Side-chain swaps in a minibinder against an archaeal cyclophilin-like protein

The target was the cyclophilin TM1367-like domain-containing protein from Euryarchaeota.

Target sequence: MRRRRRSPSGGGSRSGAARVATEAAENVVSITLDEAAAPRSVTIFREVTGLKHHAVGKMPLVFRFEDVSLFKPKIGKGVGIIPENTPTGEVPAFTLAMTNDSRRGAGMVGIRETPNAEFGPTAEPLTGTNVIGKVLDAGSLAKMREGTTVYVREVK

Starting binder sequence: MKFNLDEIQKVELEGGYYIEIEQVEEDIVLLRLYDSDGKQIVSIKYNLEKLLKGYDDEDEQEDIIMHLFKLAINLLKQYVKKYEKRKKQ

Here is the predicted structure of the unmutated complex.
């Protein structure tokens, strides 16, 4: 009988570490980042998710509704995200975007699974939307649950 | 953090649709979308305890909650458009 559920290994066993790595990989989304089009926003995104210093970053999935997933990486007080690479028309499915509001609460990250001509993936109007990249693996996105930490791998 | 919404908040939309925002438990807020006849179409539920996990600054918590309300209202406006299309076929 196979036991695939978590193992509360306290010993730092290699098999315990391998199991944790496998579970983290199942909750991983692969992305590209458009540094050329959105250099400031991409820099902030890498900093707040940890991609600046690690192969895999992370951000909490805070809300899902219909085809929209919203993430709130922790951005320091007073950090401003100015408009950058804002869309001028329909935003394609699986666009990765960040809000561009200088007020507190800015920096919400969003992904939408369908195209939208009125709102960005963060549910802000197009003018409040900084396009920073795209999601490569739709299947992984569909499996994520609200309230969990989602891991992010940048594909260069 | 204690968030208290003493009254149901009502947000009017185009076409006679409206949203009611109600705190139904200490940490649970519902945003319910209604049509012009008062029929509930869909709802959004926020668990504030889960959404604010890891945030200990009260001003930051309030900013996050207000931003989440704004986003939910936008999502429900988008939902109305989809709902209207399905009704008209």
């Amino acid at each position: 009988m196979r036991r695939r559920r978590r193992s509360p290994s306290g010993g730092g066993s290699r098999s315990g570490a391998a199991r944790v790595a496998t579970e983290a990989a199942e909750n991983v989304v692969s992305i590209t980042l458009d540094e050329a089009a959105a250099p400031r926003s991409v820099t902030i995104f890498r900093e707040v998710t940890g991609l600046k210093h690690h192969a895999v970053g992370k951000m909490p999935l805070v809300f899902r509704f219909e085809d929209v997933s919203l993430f709130k990486p922790k951005i320091g007080k007073g950090v401003g995200i100015i408009p950058e690479n804002t869309p001028t028309g329909e935003v394609p499915a699986f666009t990765l975007a960040m809000t561009n509001d200088s007020r507190r609460g800015a920096g919400m990250v969003g992904i939408r699974e369908t195209p939208n001509a009125e709102f960005g993936p963060t549910a802000e109007p197009l003018t409040g939307t900084n396009v920073i990249g795209k999601v490569l693996d739709a299947g992984s996105l569909a499996k994520m649950r609200e309230g969990t930490t989602v891991y992010v791998r940048e594909v260069k | 953090m204690k968030f208290n919404l003493d009254e149901i908040q009502k947000v009017e939309l185009e076409g006679g649709y409206y949203i009611e925002i109600e705190q139904v438990e200490e940490d649970i807020v519902l945003l319910r979308l209604y049509d012009s006849d008062g029929k509930q179409i869909v709802s959004i539920k926020y668990n504030l305890e889960k959404l604010l996990k890891g945030y200990d600054d009260e001003d930051e918590q309030e900013d996050i909650i207000m931003h989440l309300f704004k986003l939910a209202i936008n999502l429900l406006k988008q939902y109305v458009k989809k709902y209207e299309k399905r009704k008209k076929q």

All structures and binding effects described here came from prediction rather than measurement.

1. The Q78E design was set against the starting binder, the first reference, and its predicted binding was superior. Gln78, in binder helix 2, had hydrogen-bonded to target Arg112. Glutamate made this a salt bridge and still lay against target Phe119. The new charge pair probably outweighed losses elsewhere, including binder Lys70's bridge to target Glu124. This design became the reference.

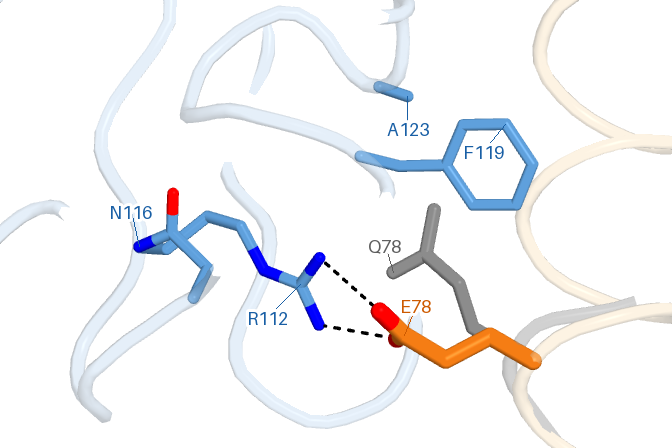
Q78E, with the old side chain gray, the new one orange, and target Arg112, Asn116, Phe119 and Ala123 blue. Here and below, any dashes link polar atoms that lie close in one sampled model; the discussion ignores those that don't recur across predictions.

2. With Y55F, D63R and E78P, predicted binding was far worse than the reference's. Proline removed the bridge to target Arg112 and may have strained helix 2, while binder Arg63 brought positive charge near target Arg104. Loop position 55 traded target Lys74 for Lys72. Any of these could have contributed, and none was kept.

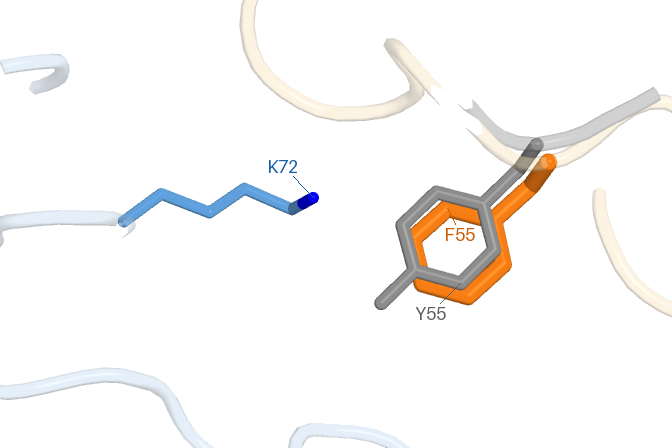
Y55F beside target Lys72, with the old binder overlaid on the new pose.

3. D59Y, L71H and K81Q were tried in helix 2, and modelled binding dropped sharply. His71 reached more target residues than leucine had, but put a polar ring against hydrophobic Leu70 and Met108, possibly at a desolvation cost. Gln81 gave up the salt bridge to target Glu118, and position 59 made no lasting contact either way. The reference stood.

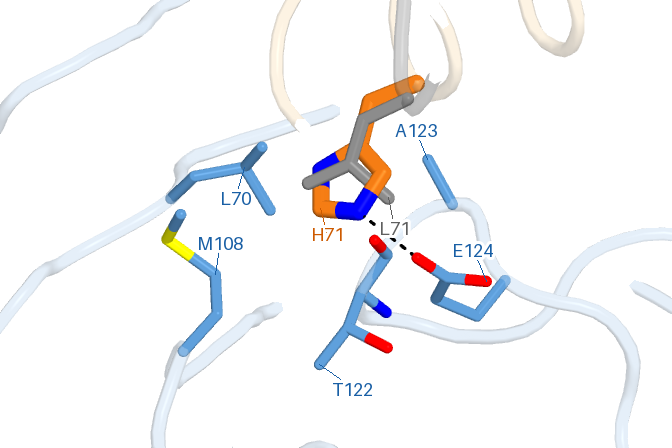
L71H among target Leu70, Met108, Thr122, Ala123 and Glu124.

4. Binding was computed for V42W, S43W and Y55W, which together hurt it badly. In binder strand 4, Trp42 still rested on target Phe65 and Trp43 only grazed it, so their bulk found no new partner. Trp55 added target Lys72, but the binder shifted and its loop lost a hydrogen bond to target Lys74 and a salt bridge to Lys77. The swaps were discarded.

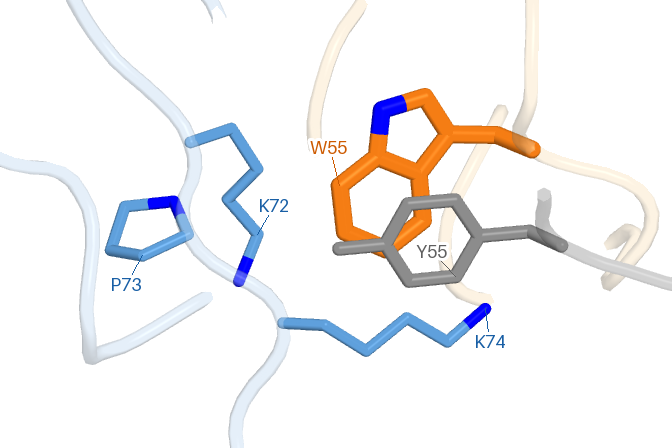
Y55W beside target Lys72, Pro73 and Lys74.

5. Compared with the reference, the design carrying K45R, K50I and Y79F was predicted to bind better. Lys50 in binder helix 1 had lacked a stable partner, whereas isoleucine settled against target Val62, Glu146 and Gly147. Arg45 merely brushed target Phe63, and Phe79 kept target Glu66 but lost Phe65. Added nonpolar packing at position 50 was a plausible cause, though not isolated. All three swaps entered the reference.

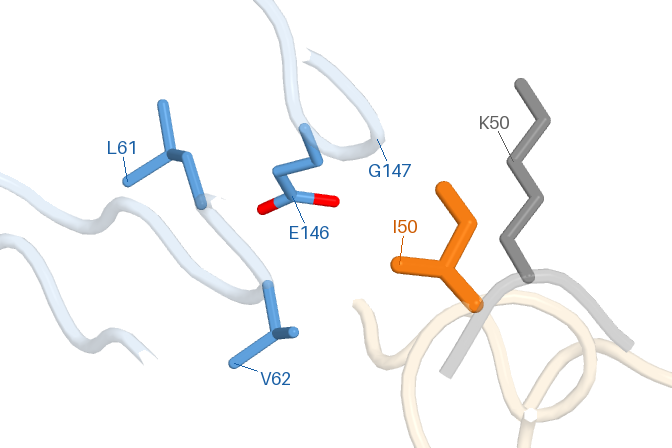
K50I near target Leu61, Val62, Glu146 and Gly147.

6. For E60V, expected binding was about equal to the reference's. Glu60 in helix 2 had skimmed target Lys77. Valine instead leaned on target Arg104, while binder Asp63 lost its contact with that arginine and binder His67 gained target Arg103 and Ala106. Gains and losses may have cancelled, and Glu60 stayed.

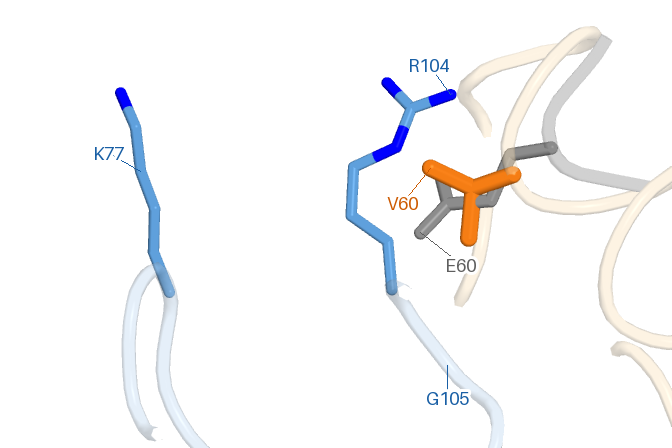
E60V near target Lys77, Arg104 and Gly105.

7. S43V was tried alone, and modelled binding held steady. Serine and valine at this strand 4 position both made only glancing contact with target Phe65, so the more hydrophobic side chain apparently had little to bury. The reference was unchanged.

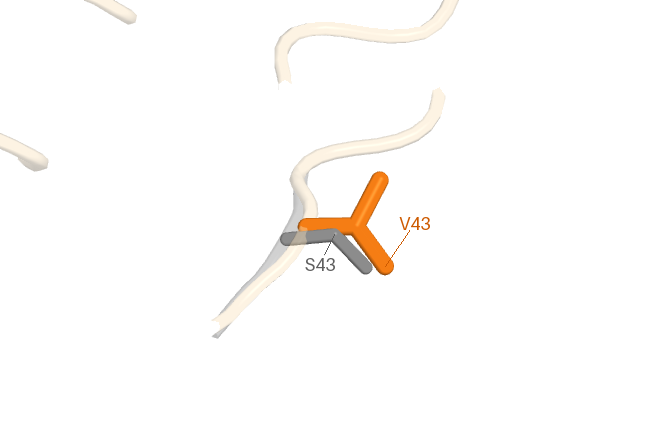
S43V, with no target residue close enough to draw.

8. Evaluated together, I44M, L51E and L71M greatly hurt predicted binding. Met44 in strand 4 retained target Phe63 and Phe65, and Met71 broadened its contacts to target Leu70, Met108 and Thr122. In helix 1, however, Glu51 set a charged side chain against hydrophobic target Val62. That mismatch was a reasonable suspect, although the methionines could not be cleared. None was retained.

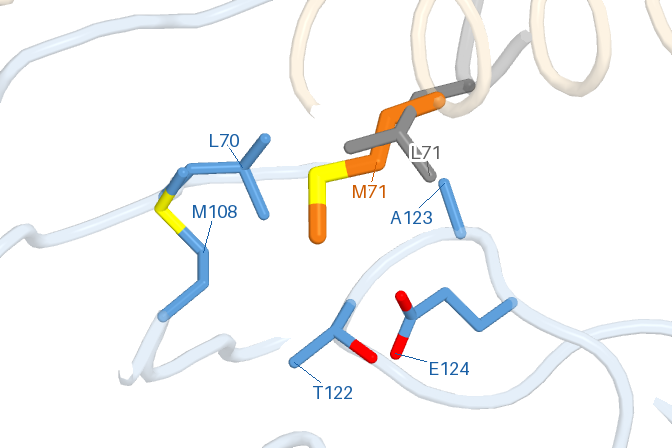
L71M among target Leu70, Met108, Thr122, Ala123 and Glu124.

9. The I44V, L51D and L71R design was far inferior to the reference in predicted binding. Val44 kept both target phenylalanines, but Asp51 exchanged packing against target Val62 for a backbone hydrogen bond to Lys72. Arg71 lay against target Leu70 and Ala123, and the binder moved. Charges probably suited these two leucine sites poorly, and the swaps were dropped.

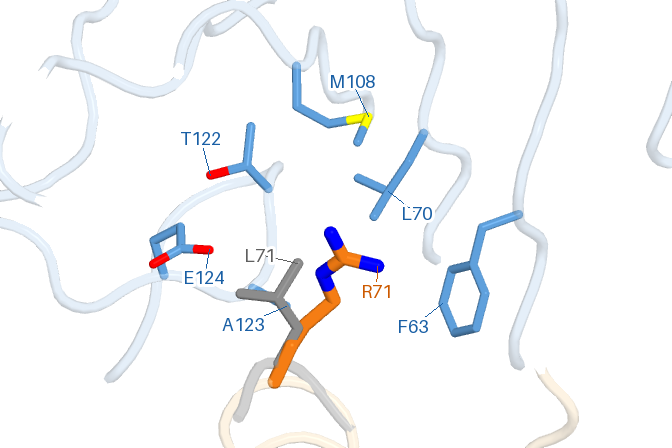
L71R among target Phe63, Leu70, Met108, Ala123 and Glu124.

10. With L51V, L71F and E78K, computed binding was far worse than the reference's. Lys78 turned the attraction to target Arg112 into a likely repulsion. The shorter Val51 scarcely reached target Val62, while Phe71 met target Val68 and Phe119 in a shifted pose. Helix 2 also lost hydrogen bonds to target Ala123 and Glu124. The causes could not be separated, and the reference remained.

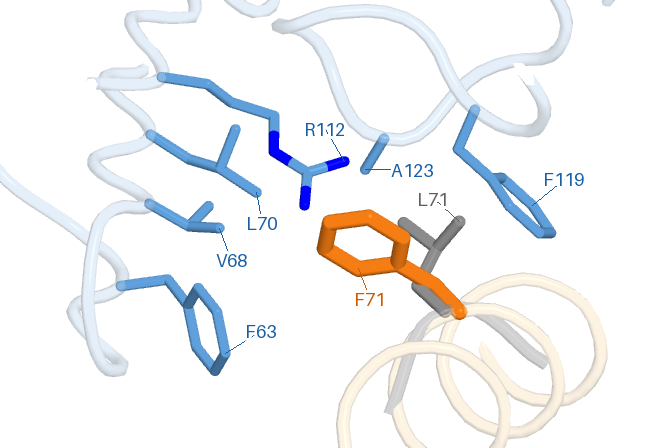
L71F near target Phe63, Val68, Phe119 and Ala123, with the old binder overlaid on the new pose.

11. S43V, Y46Q and L68F were tried together, and modelled binding rose. Gln46 in strand 4 kept tyrosine's contact with target Phe63 and added a hydrogen bond to the backbone of target Val62. In helix 2, Leu68 had hardly reached target Met108, whereas phenylalanine met the aromatic target Phe63. Since S43V alone had been neutral, the gain probably came from one or both of the others. All three were carried into the new reference.

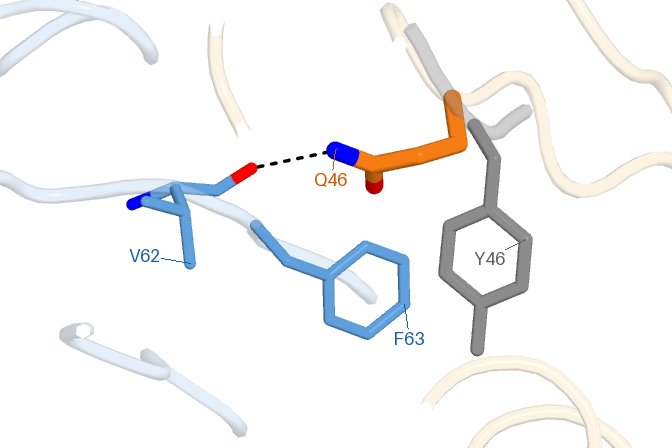
Y46Q beside target Val62 and Phe63.

12. Binding was computed for L51M, Y55R and L75E, which hurt it severely. No reliable bound arrangement emerged, so the new contacts could not be read. Leu75 in helix 2 had nestled among target Phe63, Phe65, Val68 and Ala123, where burying a carboxylate would probably be costly. Arginine also replaced a tyrosine that had lain against two target lysines. The design was set aside.

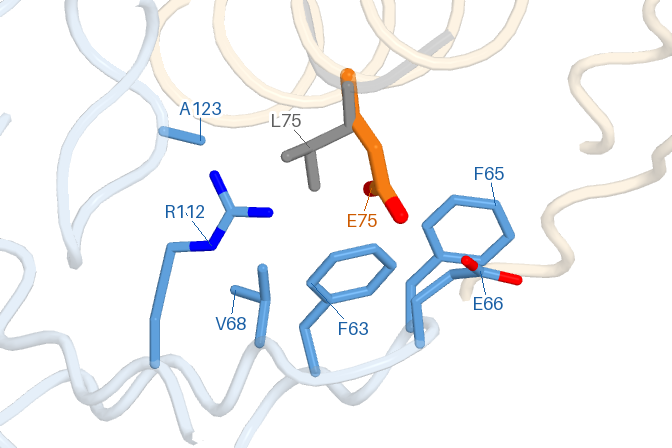
L75E near target Phe63, Phe65, Val68 and Ala123, with the variant overlaid on the earlier design's pose.

13. Set against the reference, the L51F, Y55W and F68L design had inferior predicted binding. Phe51 added target Lys72 and Met108, but Trp55 lost tyrosine's hydrogen bond to target Lys72 and its contact with Lys74. Leu68 let go of target Phe63, and binder Gln46 lost its hydrogen bond. The losses seemingly outweighed the extra packing, and nothing was kept.

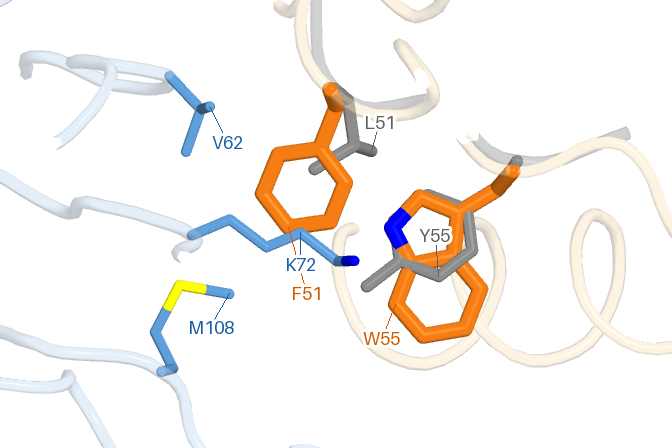
Y55W and L51F near target Val62, Lys72 and Met108, with the old binder overlaid on the new pose.

14. For Y55F, F68M and F79Y, expected binding roughly matched the reference's. Phe55 stayed against target Lys72 and Lys74, Tyr79 preserved the existing contacts, and Met68 held target Phe63 while adding Leu70 and Met108. This wider packing may have offset hydrogen bonds lost at binder positions 46 and 55. The reference was retained.

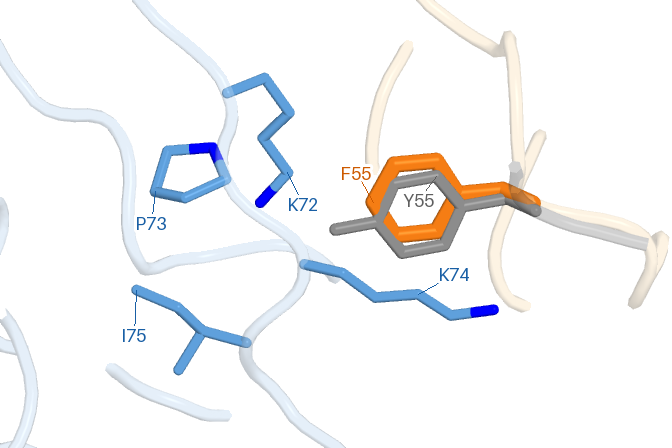
Y55F beside target Lys72, Pro73, Lys74 and Ile75.

15. V43E, Q46Y and I50K were tried, and modelled binding stayed about level. Glu43 made no lasting contact, and Tyr46 now bonded to the backbone of target Val62 as glutamine had. Lys50 lost Val62 but formed a salt bridge with target Glu146, perhaps a fair exchange. These swaps were not adopted.

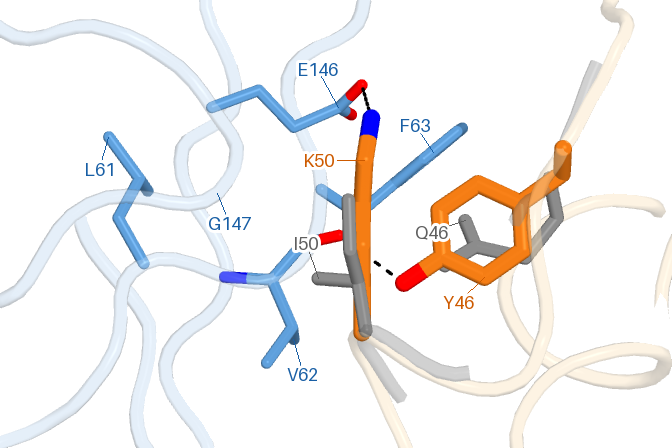
I50K and Q46Y near target Val62, Phe63, Glu146 and Gly147.

The best overall was design 11, carrying S43V, K45R, Y46Q, K50I, L68F, Q78E and Y79F. It was predicted to bind far better than the starting binder, with a confidently modelled interface.

Final binder sequence: MKFNLDEIQKVELEGGYYIEIEQVEEDIVLLRLYDSDGKQIVVIRQNLEILLKGYDDEDEQEDIIMHFFKLAINLLKEFVKKYEKRKKQ

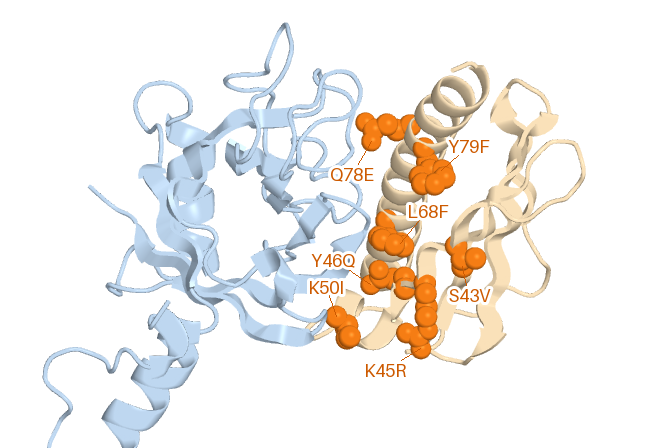
The final complex, with the target pale blue, the binder pale orange, and side chains that differ from the start as orange spheres.

The predictions favored a hydrophobic binder face over target Val62, Phe63, Phe65 and Ala123. Val42, Ile44, Leu51, Leu71 and Leu75 supplied much of it, with phenylalanine or methionine at position 68 reaching target Phe63. Around this core they favored complementary charge, most clearly binder Glu78 opposite target Arg112, the only gain traced to a single swap. Binder Asp57, Lys70 and Lys81 paired with target Lys77, Glu124 and Glu118, respectively.

In the combinations tried, binder positions 55 and 79 accepted tyrosine or phenylalanine, 46 glutamine or tyrosine, and 50 isoleucine or lysine. The predictions disfavored designs with charged or polar residues at 51, 71 or 75, proline or lysine at 78, or tryptophan at 55. Even nonpolar replacements for Leu51 and Leu71 appeared only in designs predicted to bind worse. All these warnings came from grouped swaps, so the cost of each remained uncertain.